Side-chain changes in a minibinder against an antibiotic biosynthesis monooxygenase

The starting design was an 89-residue minibinder that laid a strand and a helix against its target, an antibiotic biosynthesis monooxygenase from Actinomycetota.

Target sequence: MQAAGVTDDSARVVTVFRSRLREDAGANGYYELTAKLDARARAMPGFVDAKTFTAADGERVTVVTFDNAEHQRAWGQDPEHREAQRRGREEFYSEYSISVCEERHRGVFRRG

Starting binder: FKINFYTIQQRYIGDDKYRQTILVNDKILQVIFPKEALQDTVDAAYDFADENGFSDAFKSLDDFIDALVELFEAVSKKHGGKIKIKVLN

This is the structural model for those sequences.
């Protein structure tokens, strides 16, 4: 455990995973693996929310929120998650990026 | 000193070469490397970011970027000096 140098871990951490799939990603098992990882992420300590969007041009975006940096780091270091990322580089994605951001503010609106 | 976000991207750029771009606050570091260095170069970036991305282990952004450069210089030595490192502002 790293006690010295700890930042404000109470801030929520939002991870934005953007990707484009190879044409054969589904045939290679992409959707089955992502469902398994979604379930695993939801079981991790500090999980808040996750949602995947697909843009009109086919780009996929998954937004995952953890309640602090330590819990987000534990998800990032999870062995099954790391292996899925490695497999993704070889079998599923033509490109991707990961942005990890400390949440500064969150506003919510709902009608009805 | 505080890192508010970081982005790590990989893209195949042809001729069996890849580009990894790391954006930390307002600094951009690019690393161009051959396919045989893909796993080491990507793993080094994510491991470093996981260990240091929201810590106060570094006194400045410049020190953080210098540590990244040293990291990829070491990876480059492991791969015959074939990794090119560029810091953009």
């Amino acid at each position: 455990m790293q006690a010295a140098g700890v930042t404000d871990d109470s801030a929520r951490v939002v991870t934005v995973f953007r990707s484009r799939l190879r044409e054969d990603a589904g045939a290679n098992g992409y959707y089955e693996l992502t469902a398994k990882l979604d379930a695993r992420a939801r079981a991790m300590p500090g999980f808040v929310d996750a949602k995947t969007f697909t843009a009109a041009d086919g780009e996929r975006v998954t937004v995952v929120t953890f309640d602090n940096a330590e819990h987000q780091r534990a998800w990032g270091q999870d062995p099954e998650h790391r292996e899925a990322q490695r497999r993704g580089r070889e079998e599923f994605y033509s490109e991707y990026s990961i942005s990890v951001c400390e949440e500064r503010h969150r506003g919510v609106f709902r009608r009805g | 000193f505080k890192i508010n976000f970081y982005t790590i991207q990989q893209r195949y750029i042809g001729d069996d070469k890849y580009r990894q771009t790391i954006l930390v606050n307002d600094k951009i570091l690019q690393v161009i490397f051959p396919k045989e260095a893909l796993q080491d170069t990507v793993d080094a970036a994510y491991d470093f970011a996981d260990e240091n991305g929201f810590s106060d282990a570094f006194k400045s952004l410049d020190d953080f970027i210098d540590a990244l450069v040293e990291l990829f210089e070491a990876v480059s030595k492991k791969h015959g000096g074939k990794i090119k490192i560029k810091v953009l502002n």

The binder's first strand ran alongside a target strand, with binder Asn4, Tyr6, Ile8 and Gln10 making backbone hydrogen bonds to target Glu102, Val100, Ile98 and Tyr96, respectively. Its first helix faced a helical, arginine-rich surface that included target Arg73, Arg82 and Arg89. Just beyond that helix, binder Phe54 reached back onto the target strand. Every structure and binding effect described here came from prediction, not from experiment.

Round 1. Binder Ile8 was changed to Thr, Phe54 to Val and Asp56 to Gln. Ile8 had paired with target Ile98, Phe54 had covered target Val100, Cys101 and Glu102, and Asp56 had no lasting partner. The predicted verdict was detrimental, and the starting design stayed. The variant could not be placed reliably on the target, leaving the cause open.

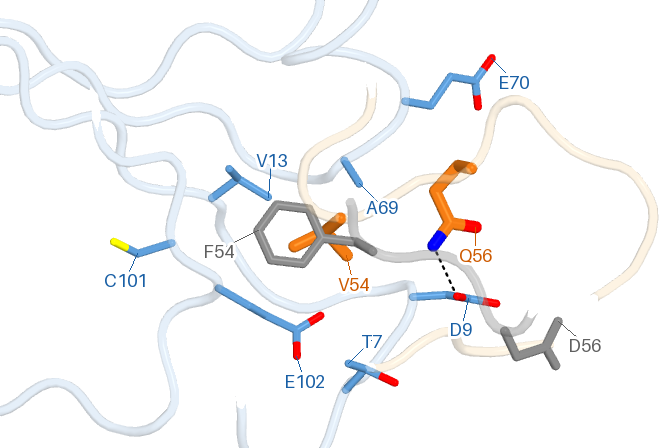
Phe54 to Val and Asp56 to Gln near target Val13, Cys101 and Glu102, with old side chains gray, new ones orange and target residues blue. Throughout, dashed lines are the polar contacts of just the one model drawn; some don't hold up in repeat predictions, and the text doesn't count them.

Round 2. Binder Arg11 went to Met, Tyr46 to Arg and Asp56 to Glu. Arg11 had grazed target Glu95, Tyr46 had rested on target Ile98, and Asp56 had been unengaged. What this produced was weaker predicted binding, with no dependable pose. Another positive charge near the target's arginines may have hurt, but that change was not isolated.

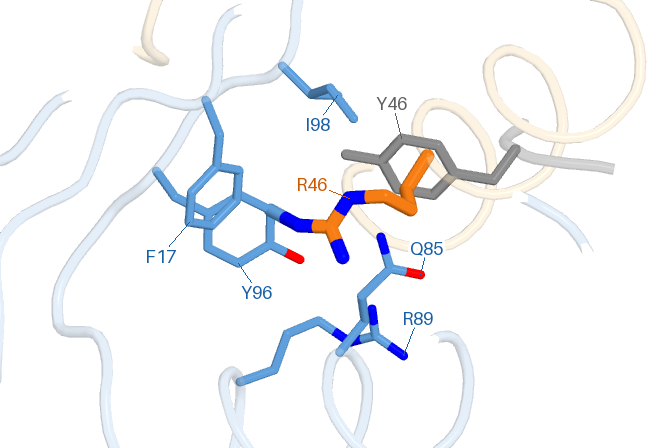
Tyr46 to Arg near target Gln85, Arg89 and Ile98.

Round 3. Binder Val42, which sat in the helix against target Arg89, was changed to Ala. This was predicted to be a large improvement, and it became the best design so far. Ala42 still met Arg89, binder Leu38 joined it there, and binder Gln39 gained hydrogen bonds to target Arg89 and the Arg86 backbone, although binder Gln10 lost one to target Tyr96. The smaller side chain probably let the helix settle closer.

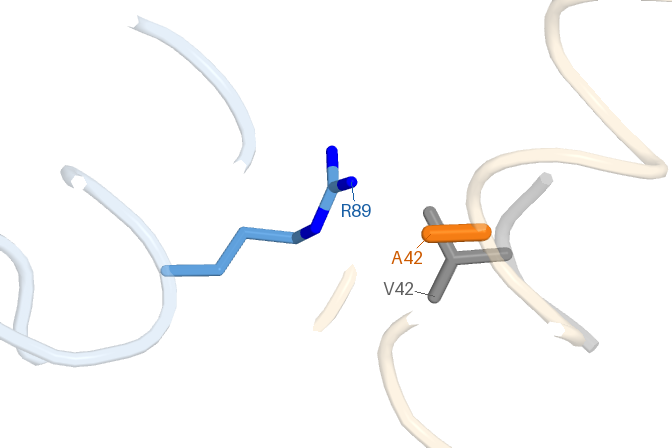
Val42 to Ala beside target Arg89.

Round 4. With Ala42 carried forward, binder Phe54, now lying against target Ala69, Val100 and Cys101, went to Asn. The computed verdict was unfavorable. Asn54 only skimmed Ala69, and binder Tyr6 lost its packing against Val100. A small polar amide was presumably a poor cover for this nonpolar patch.

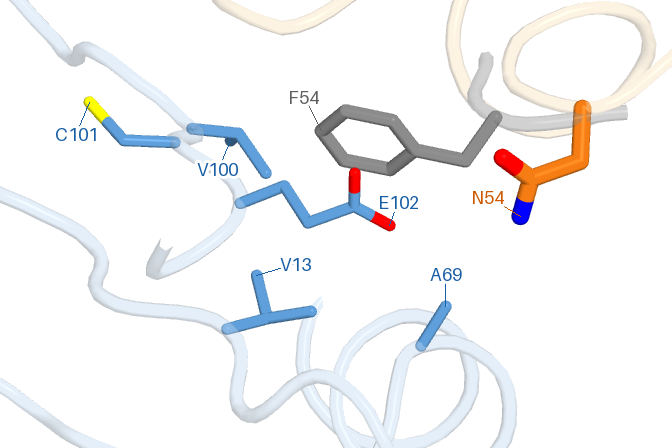
Phe54 to Asn near target Ala69, Val100 and Cys101.

Round 5. Binder Phe5 went to Pro, Arg11 to Glu and Glu51 to Tyr. Phe5 had leaned on target Cys101, while the others had brushed target Glu95 and Gln77, respectively. The result was much weaker predicted binding, and no trustworthy placement emerged. Proline could have distorted the strand, and Glu11 could have repelled target Glu95, but the effects were inseparable.

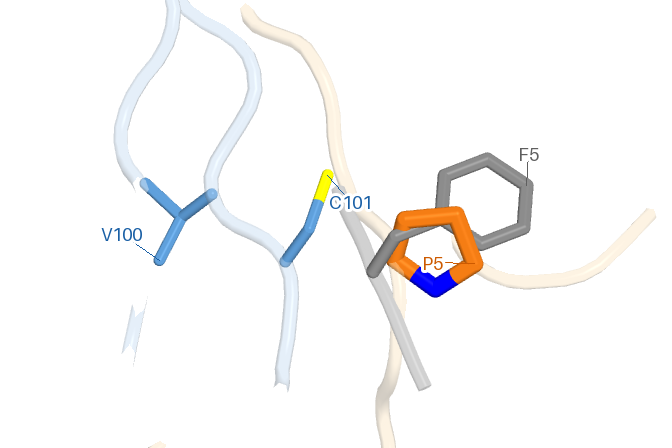
Phe5 to Pro beside target Val100 and Cys101.

Round 6. Binder Arg11, in light contact with target Glu95 from the strand, was changed to Thr. This was likely a setback, by the prediction. Thr11 made no sustained contact, and nothing else shifted. The contacts explained little, though a long positive side chain may have offered some attraction to the glutamate.

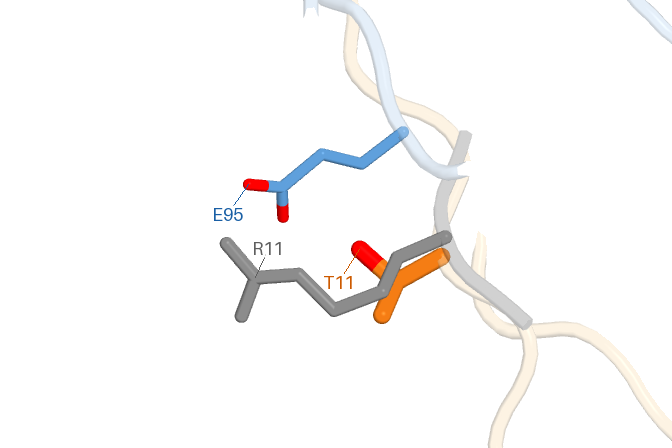
Arg11 to Thr beside target Glu95.

Round 7. Binder Tyr6 went to His. The tyrosine had both paired with the backbone of target Val100 and packed against it. The predicted verdict was strongly detrimental. His6 lost the backbone bond and hardly reached target Ile98, Ser99 and Val100, while binder Thr7, Asp50 and Phe54 each lost some packing. The smaller ring apparently supported the paired strands less well.

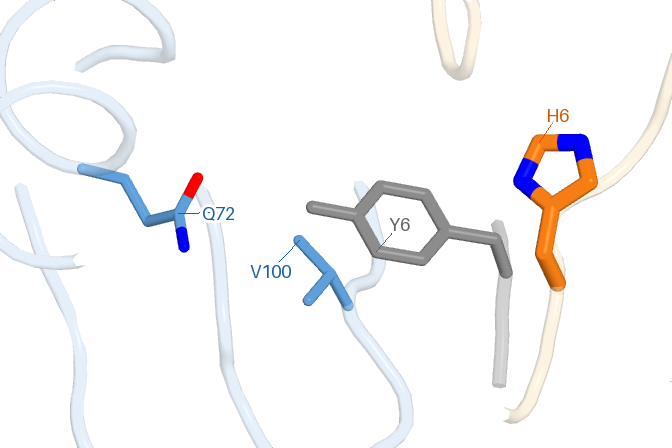
Tyr6 to His near target Gln72 and Val100.

Round 8. Binder Asn4 went to Arg, Gln39 to Asp and Gly53 to Ala. Asn4 had paired with target Glu102, Gln39 had hydrogen-bonded to target Arg86, Arg89 and Glu90, and Gly53 had no regular partner. Together the changes weakened modelled binding. Arg4 kept the backbone bond, and Ala53 stayed clear. Asp39 formed a salt bridge with Arg89 but sat close to Glu90, so repulsion between the acids may have contributed.

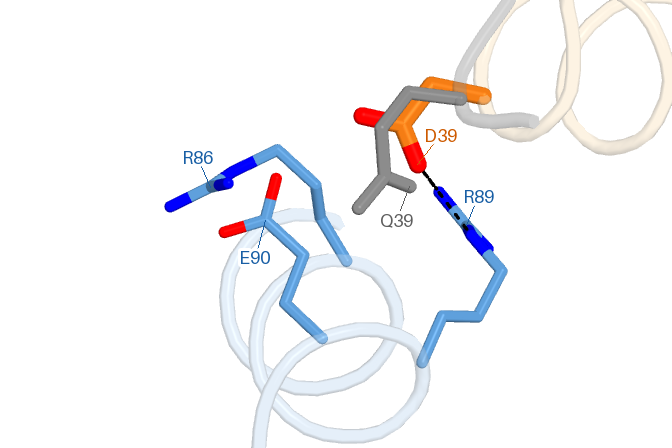
Gln39 to Asp among target Arg86, Arg89 and Glu90.

Round 9. Binder Gln10, whose backbone paired with target Tyr96, was changed to Leu. This was predicted to be a major improvement, and Leu10 joined Ala42 in the best design so far. The leucine kept the backbone bond and nestled against target Tyr96 and Arg89, while binder Tyr46 gained contacts with target Gly76 and Arg82. A nonpolar side chain probably suited the ring of Tyr96 and the hydrocarbon stem of Arg89 better than an amide had.

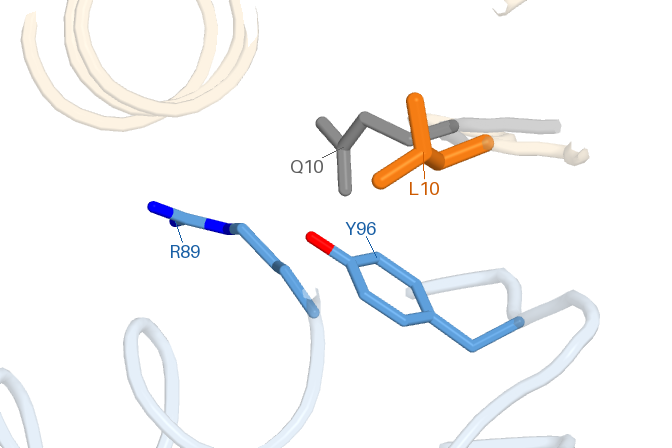
Gln10 to Leu beside target Arg89 and Tyr96.

Round 10. Next along the strand, binder Gln9, which lay against target Ser97, went to Ser. The computed verdict was inconsequential, and Gln9 stayed. Ser9 made the same contact, suggesting that the extra length of glutamine added little.

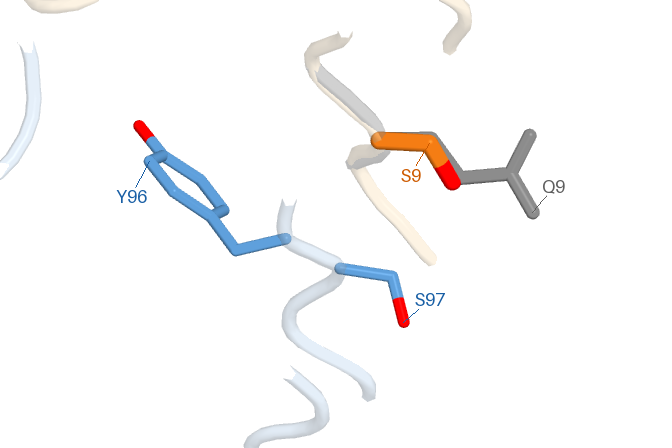
Gln9 to Ser near target Tyr96 and Ser97.

Round 11. Binder Leu38 went to Ser, Asp50 to His and Phe54 to Ile. Leu38 had touched target Arg89, Asp50 had hydrogen-bonded to target Arg73 and Gln77, and Phe54 had spanned target Val100 to Glu102. What followed was far weaker predicted binding. Ser38 bonded to Arg89, His50 moved onto target Gly76, and Ile54 shifted toward target Val13 and Ala69. Binder Gln39 lost its hydrogen bonds, hinting that the combination had unseated the helix.

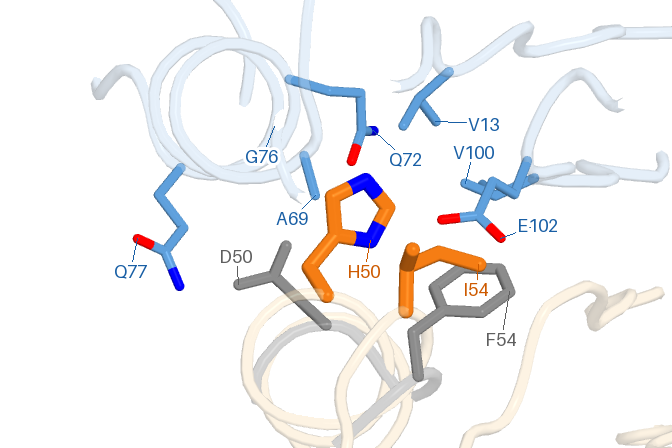
Phe54 to Ile and Asp50 to His near target Val13, Ala69, Gly76 and Val100.

Round 12. Binder Arg11, by now in a salt bridge with target Glu95, was changed to Lys. The prediction was a wash, and Arg11 remained. Lys11 touched Glu95 without the bridge. Set beside the threonine result, this suggested that length and positive charge mattered more than the exact pairing.

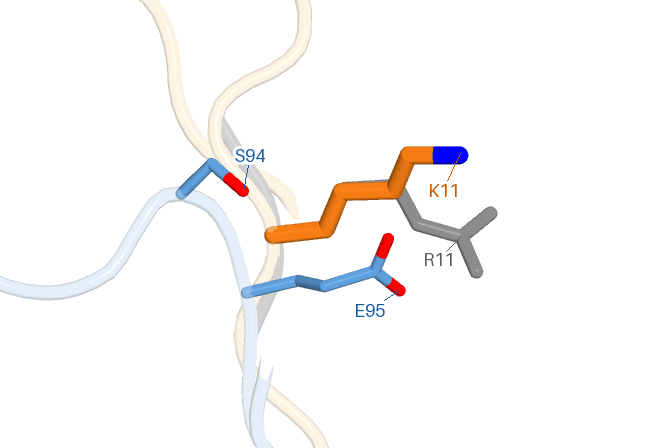
Arg11 to Lys near target Ser94 and Glu95.

Round 13. Binder Lys2 went to Arg, Phe5 to Ser and Asp50 to Leu. Lys2 had formed a salt bridge with target Glu102, Phe5 had touched target Cys101, and Asp50 had bonded to target Arg73 and Gln77. The predicted verdict was beneficial, and all three were carried forward. Arg2 and Ser5 kept the old contacts, Leu50 lay across target Arg73, Gly76 and Gln77 without the hydrogen bonds, and binder Phe54 reached target Val13. Better nonpolar packing was a plausible reason, though no single change could take the credit.

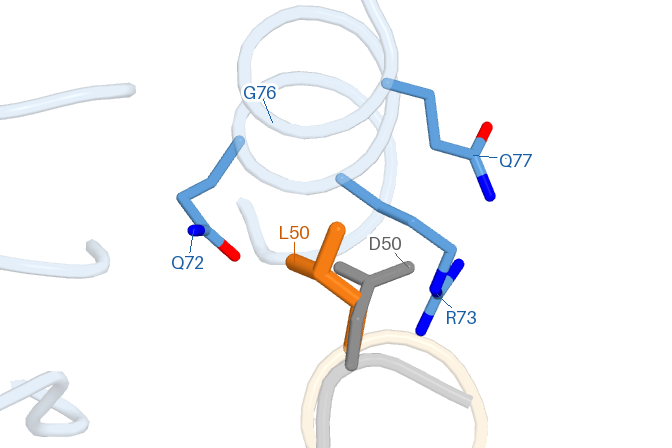
Asp50 to Leu near target Arg73, Gly76 and Gln77.

Round 14. Binder Ile3 went to Lys, Tyr6 to Arg and Glu51 to Ser. Only Tyr6 had held a steady contact, with target Val100. These changes produced weaker expected binding. Arg6 preserved both the backbone bond and the packing, and the others remained off the target, so the contacts did not explain the decline.

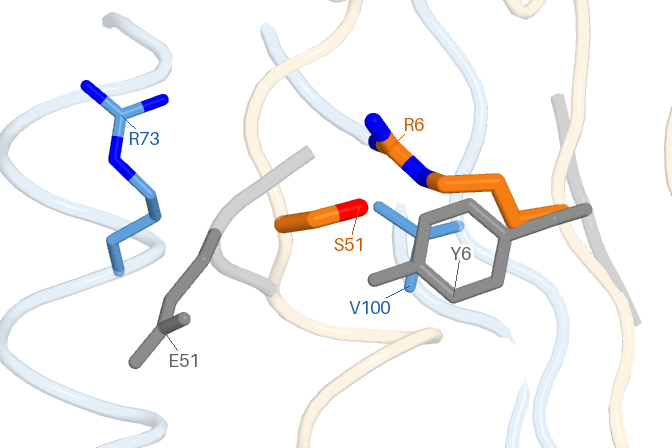
Tyr6 to Arg and Glu51 to Ser with target Arg73 and Val100.

Round 15. Binder Asp43, which formed salt bridges with target Arg82, Arg86 and Arg89, was changed to Tyr. This was computed to be about even, and Asp43 stayed. Tyr43 lay against the same arginines and hydrogen-bonded to Arg89 and the Arg82 backbone. Those contacts seemed to make up for the lost charge pairing.

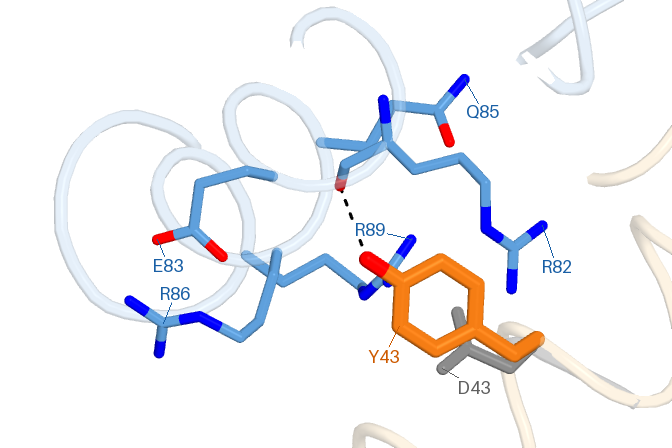
Asp43 to Tyr among target Arg82, Arg86 and Arg89.

Round 16. Binder Asn4, a loop residue paired with the backbone of target Glu102, went to Glu. The predicted verdict was neutral, so Asn4 was retained. Glu4 kept that bond and gained a salt bridge with target Arg104, but its charge came near Glu102. Attraction and repulsion may have cancelled.

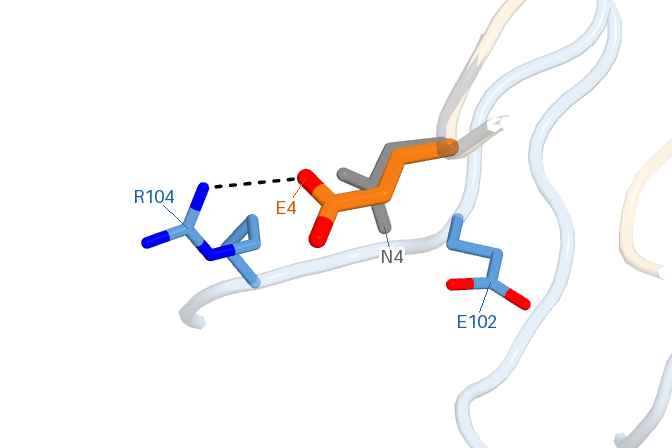
Asn4 to Glu near target Glu102 and Arg104.

Round 17. Binder Arg2 went to Val, Asp43 to Leu and Phe54 to Tyr. Arg2 had paired with target Glu102, Asp43 with the target's arginine cluster, and Phe54 had covered target Val13 and Val100 to Glu102. The outcome was looser predicted binding. Tyr54 stayed on much the same patch, but Val2 and Leu43 made only glancing contacts, and binder Asn4 lost its backbone bond. Giving up salt bridges with little in return may have been part of the cost.

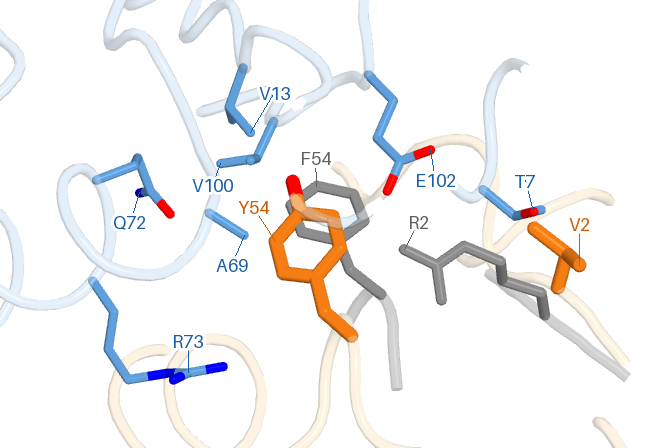
Phe54 to Tyr and Arg2 to Val near target Thr7, Val13, Val100 and Glu102.

Round 18. Binder Ile8 went to Gln, Tyr46 to Gln and Phe54 to Asn. Ile8 had paired with target Ile98, Tyr46 had contacted target Gly76, Arg82, Gln85 and Ile98, and Phe54 had occupied the patch around target Val100. This was predicted to be a severe setback. Gln8 kept the backbone bond, but Gln46 scarcely reached the target and Asn54 let go. As in round 4, binder Tyr6 lost its packing, so Asn54 probably bore some of the blame.

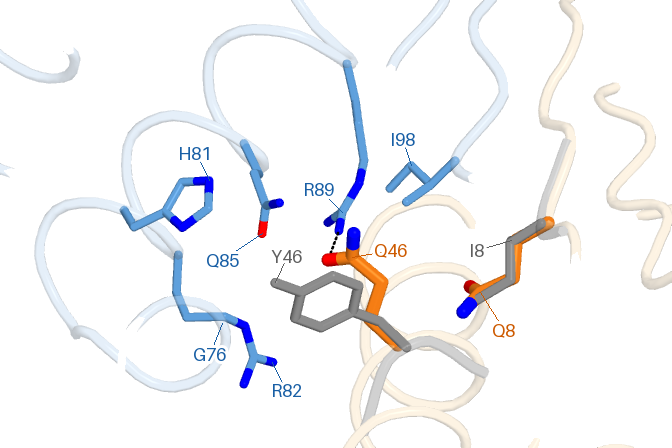
Tyr46 to Gln and Ile8 to Gln near target Arg82, Gln85 and Ile98.

Round 19. Binder Tyr46 alone was changed to Glu. Besides its packing, the tyrosine had hydrogen-bonded to target Gln85 and the Gly76 backbone. The computed verdict was inconsequential, and Tyr46 stayed. Glu46 merely grazed target Arg82, Gln85 and Ile98. The contacts did not account for this tolerance, though attraction to nearby arginines might have compensated.

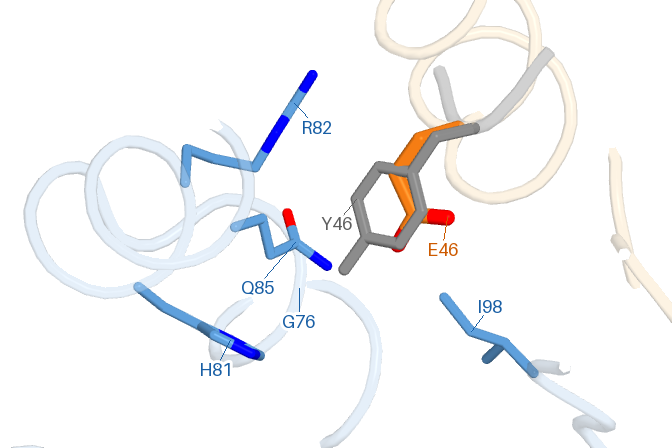
Tyr46 to Glu near target Gly76, Arg82, Gln85 and Ile98.

The best design overall came from round 13 and was predicted to be far better than the start, with a confidently modelled interface. It carried Lys2 to Arg, Phe5 to Ser, Gln10 to Leu, Val42 to Ala and Asp50 to Leu.

Final binder: FRINSYTIQLRYIGDDKYRQTILVNDKILQVIFPKEALQDTADAAYDFALENGFSDAFKSLDDFIDALVELFEAVSKKHGGKIKIKVLN

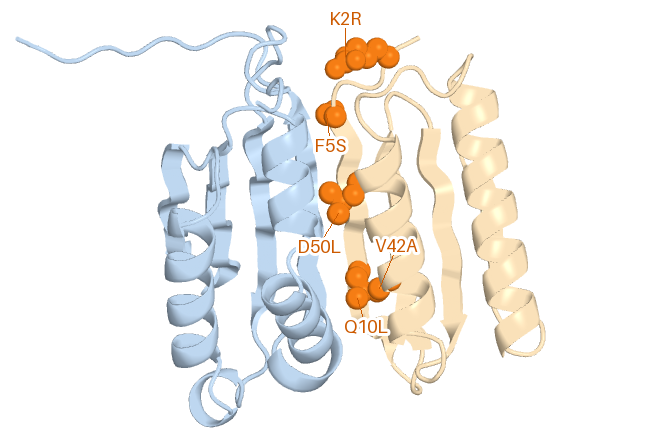
The whole final complex, with the target pale blue, the binder pale orange and side chains that differed from the start as orange spheres.

So what did this target want? The predictions favored a binder strand paired along target Ser94 to Glu102, with a helix fitted closely against the neighboring arginines. The clearest gains came around target Arg89, from a small side chain at binder position 42 and a nonpolar one at 10. Around target Val100, they favored binder Tyr6 and a large nonpolar residue such as Phe54. They also preferred a long positive residue at binder position 11, facing target Glu95. Support for neutral Gln39, nonpolar Leu50 and positive Arg2 in the binder came only from combined changes.

Binder positions 4, 9, 43 and 46 each tolerated a different side chain, even where the original looked well connected. The binder choices to avoid, by these predictions, were valine's extra bulk at 42, a polar amide at 10 or 54, histidine at 6 and threonine at 11. Less certainly, they argued against proline in the paired strand and an acid next to target Glu90.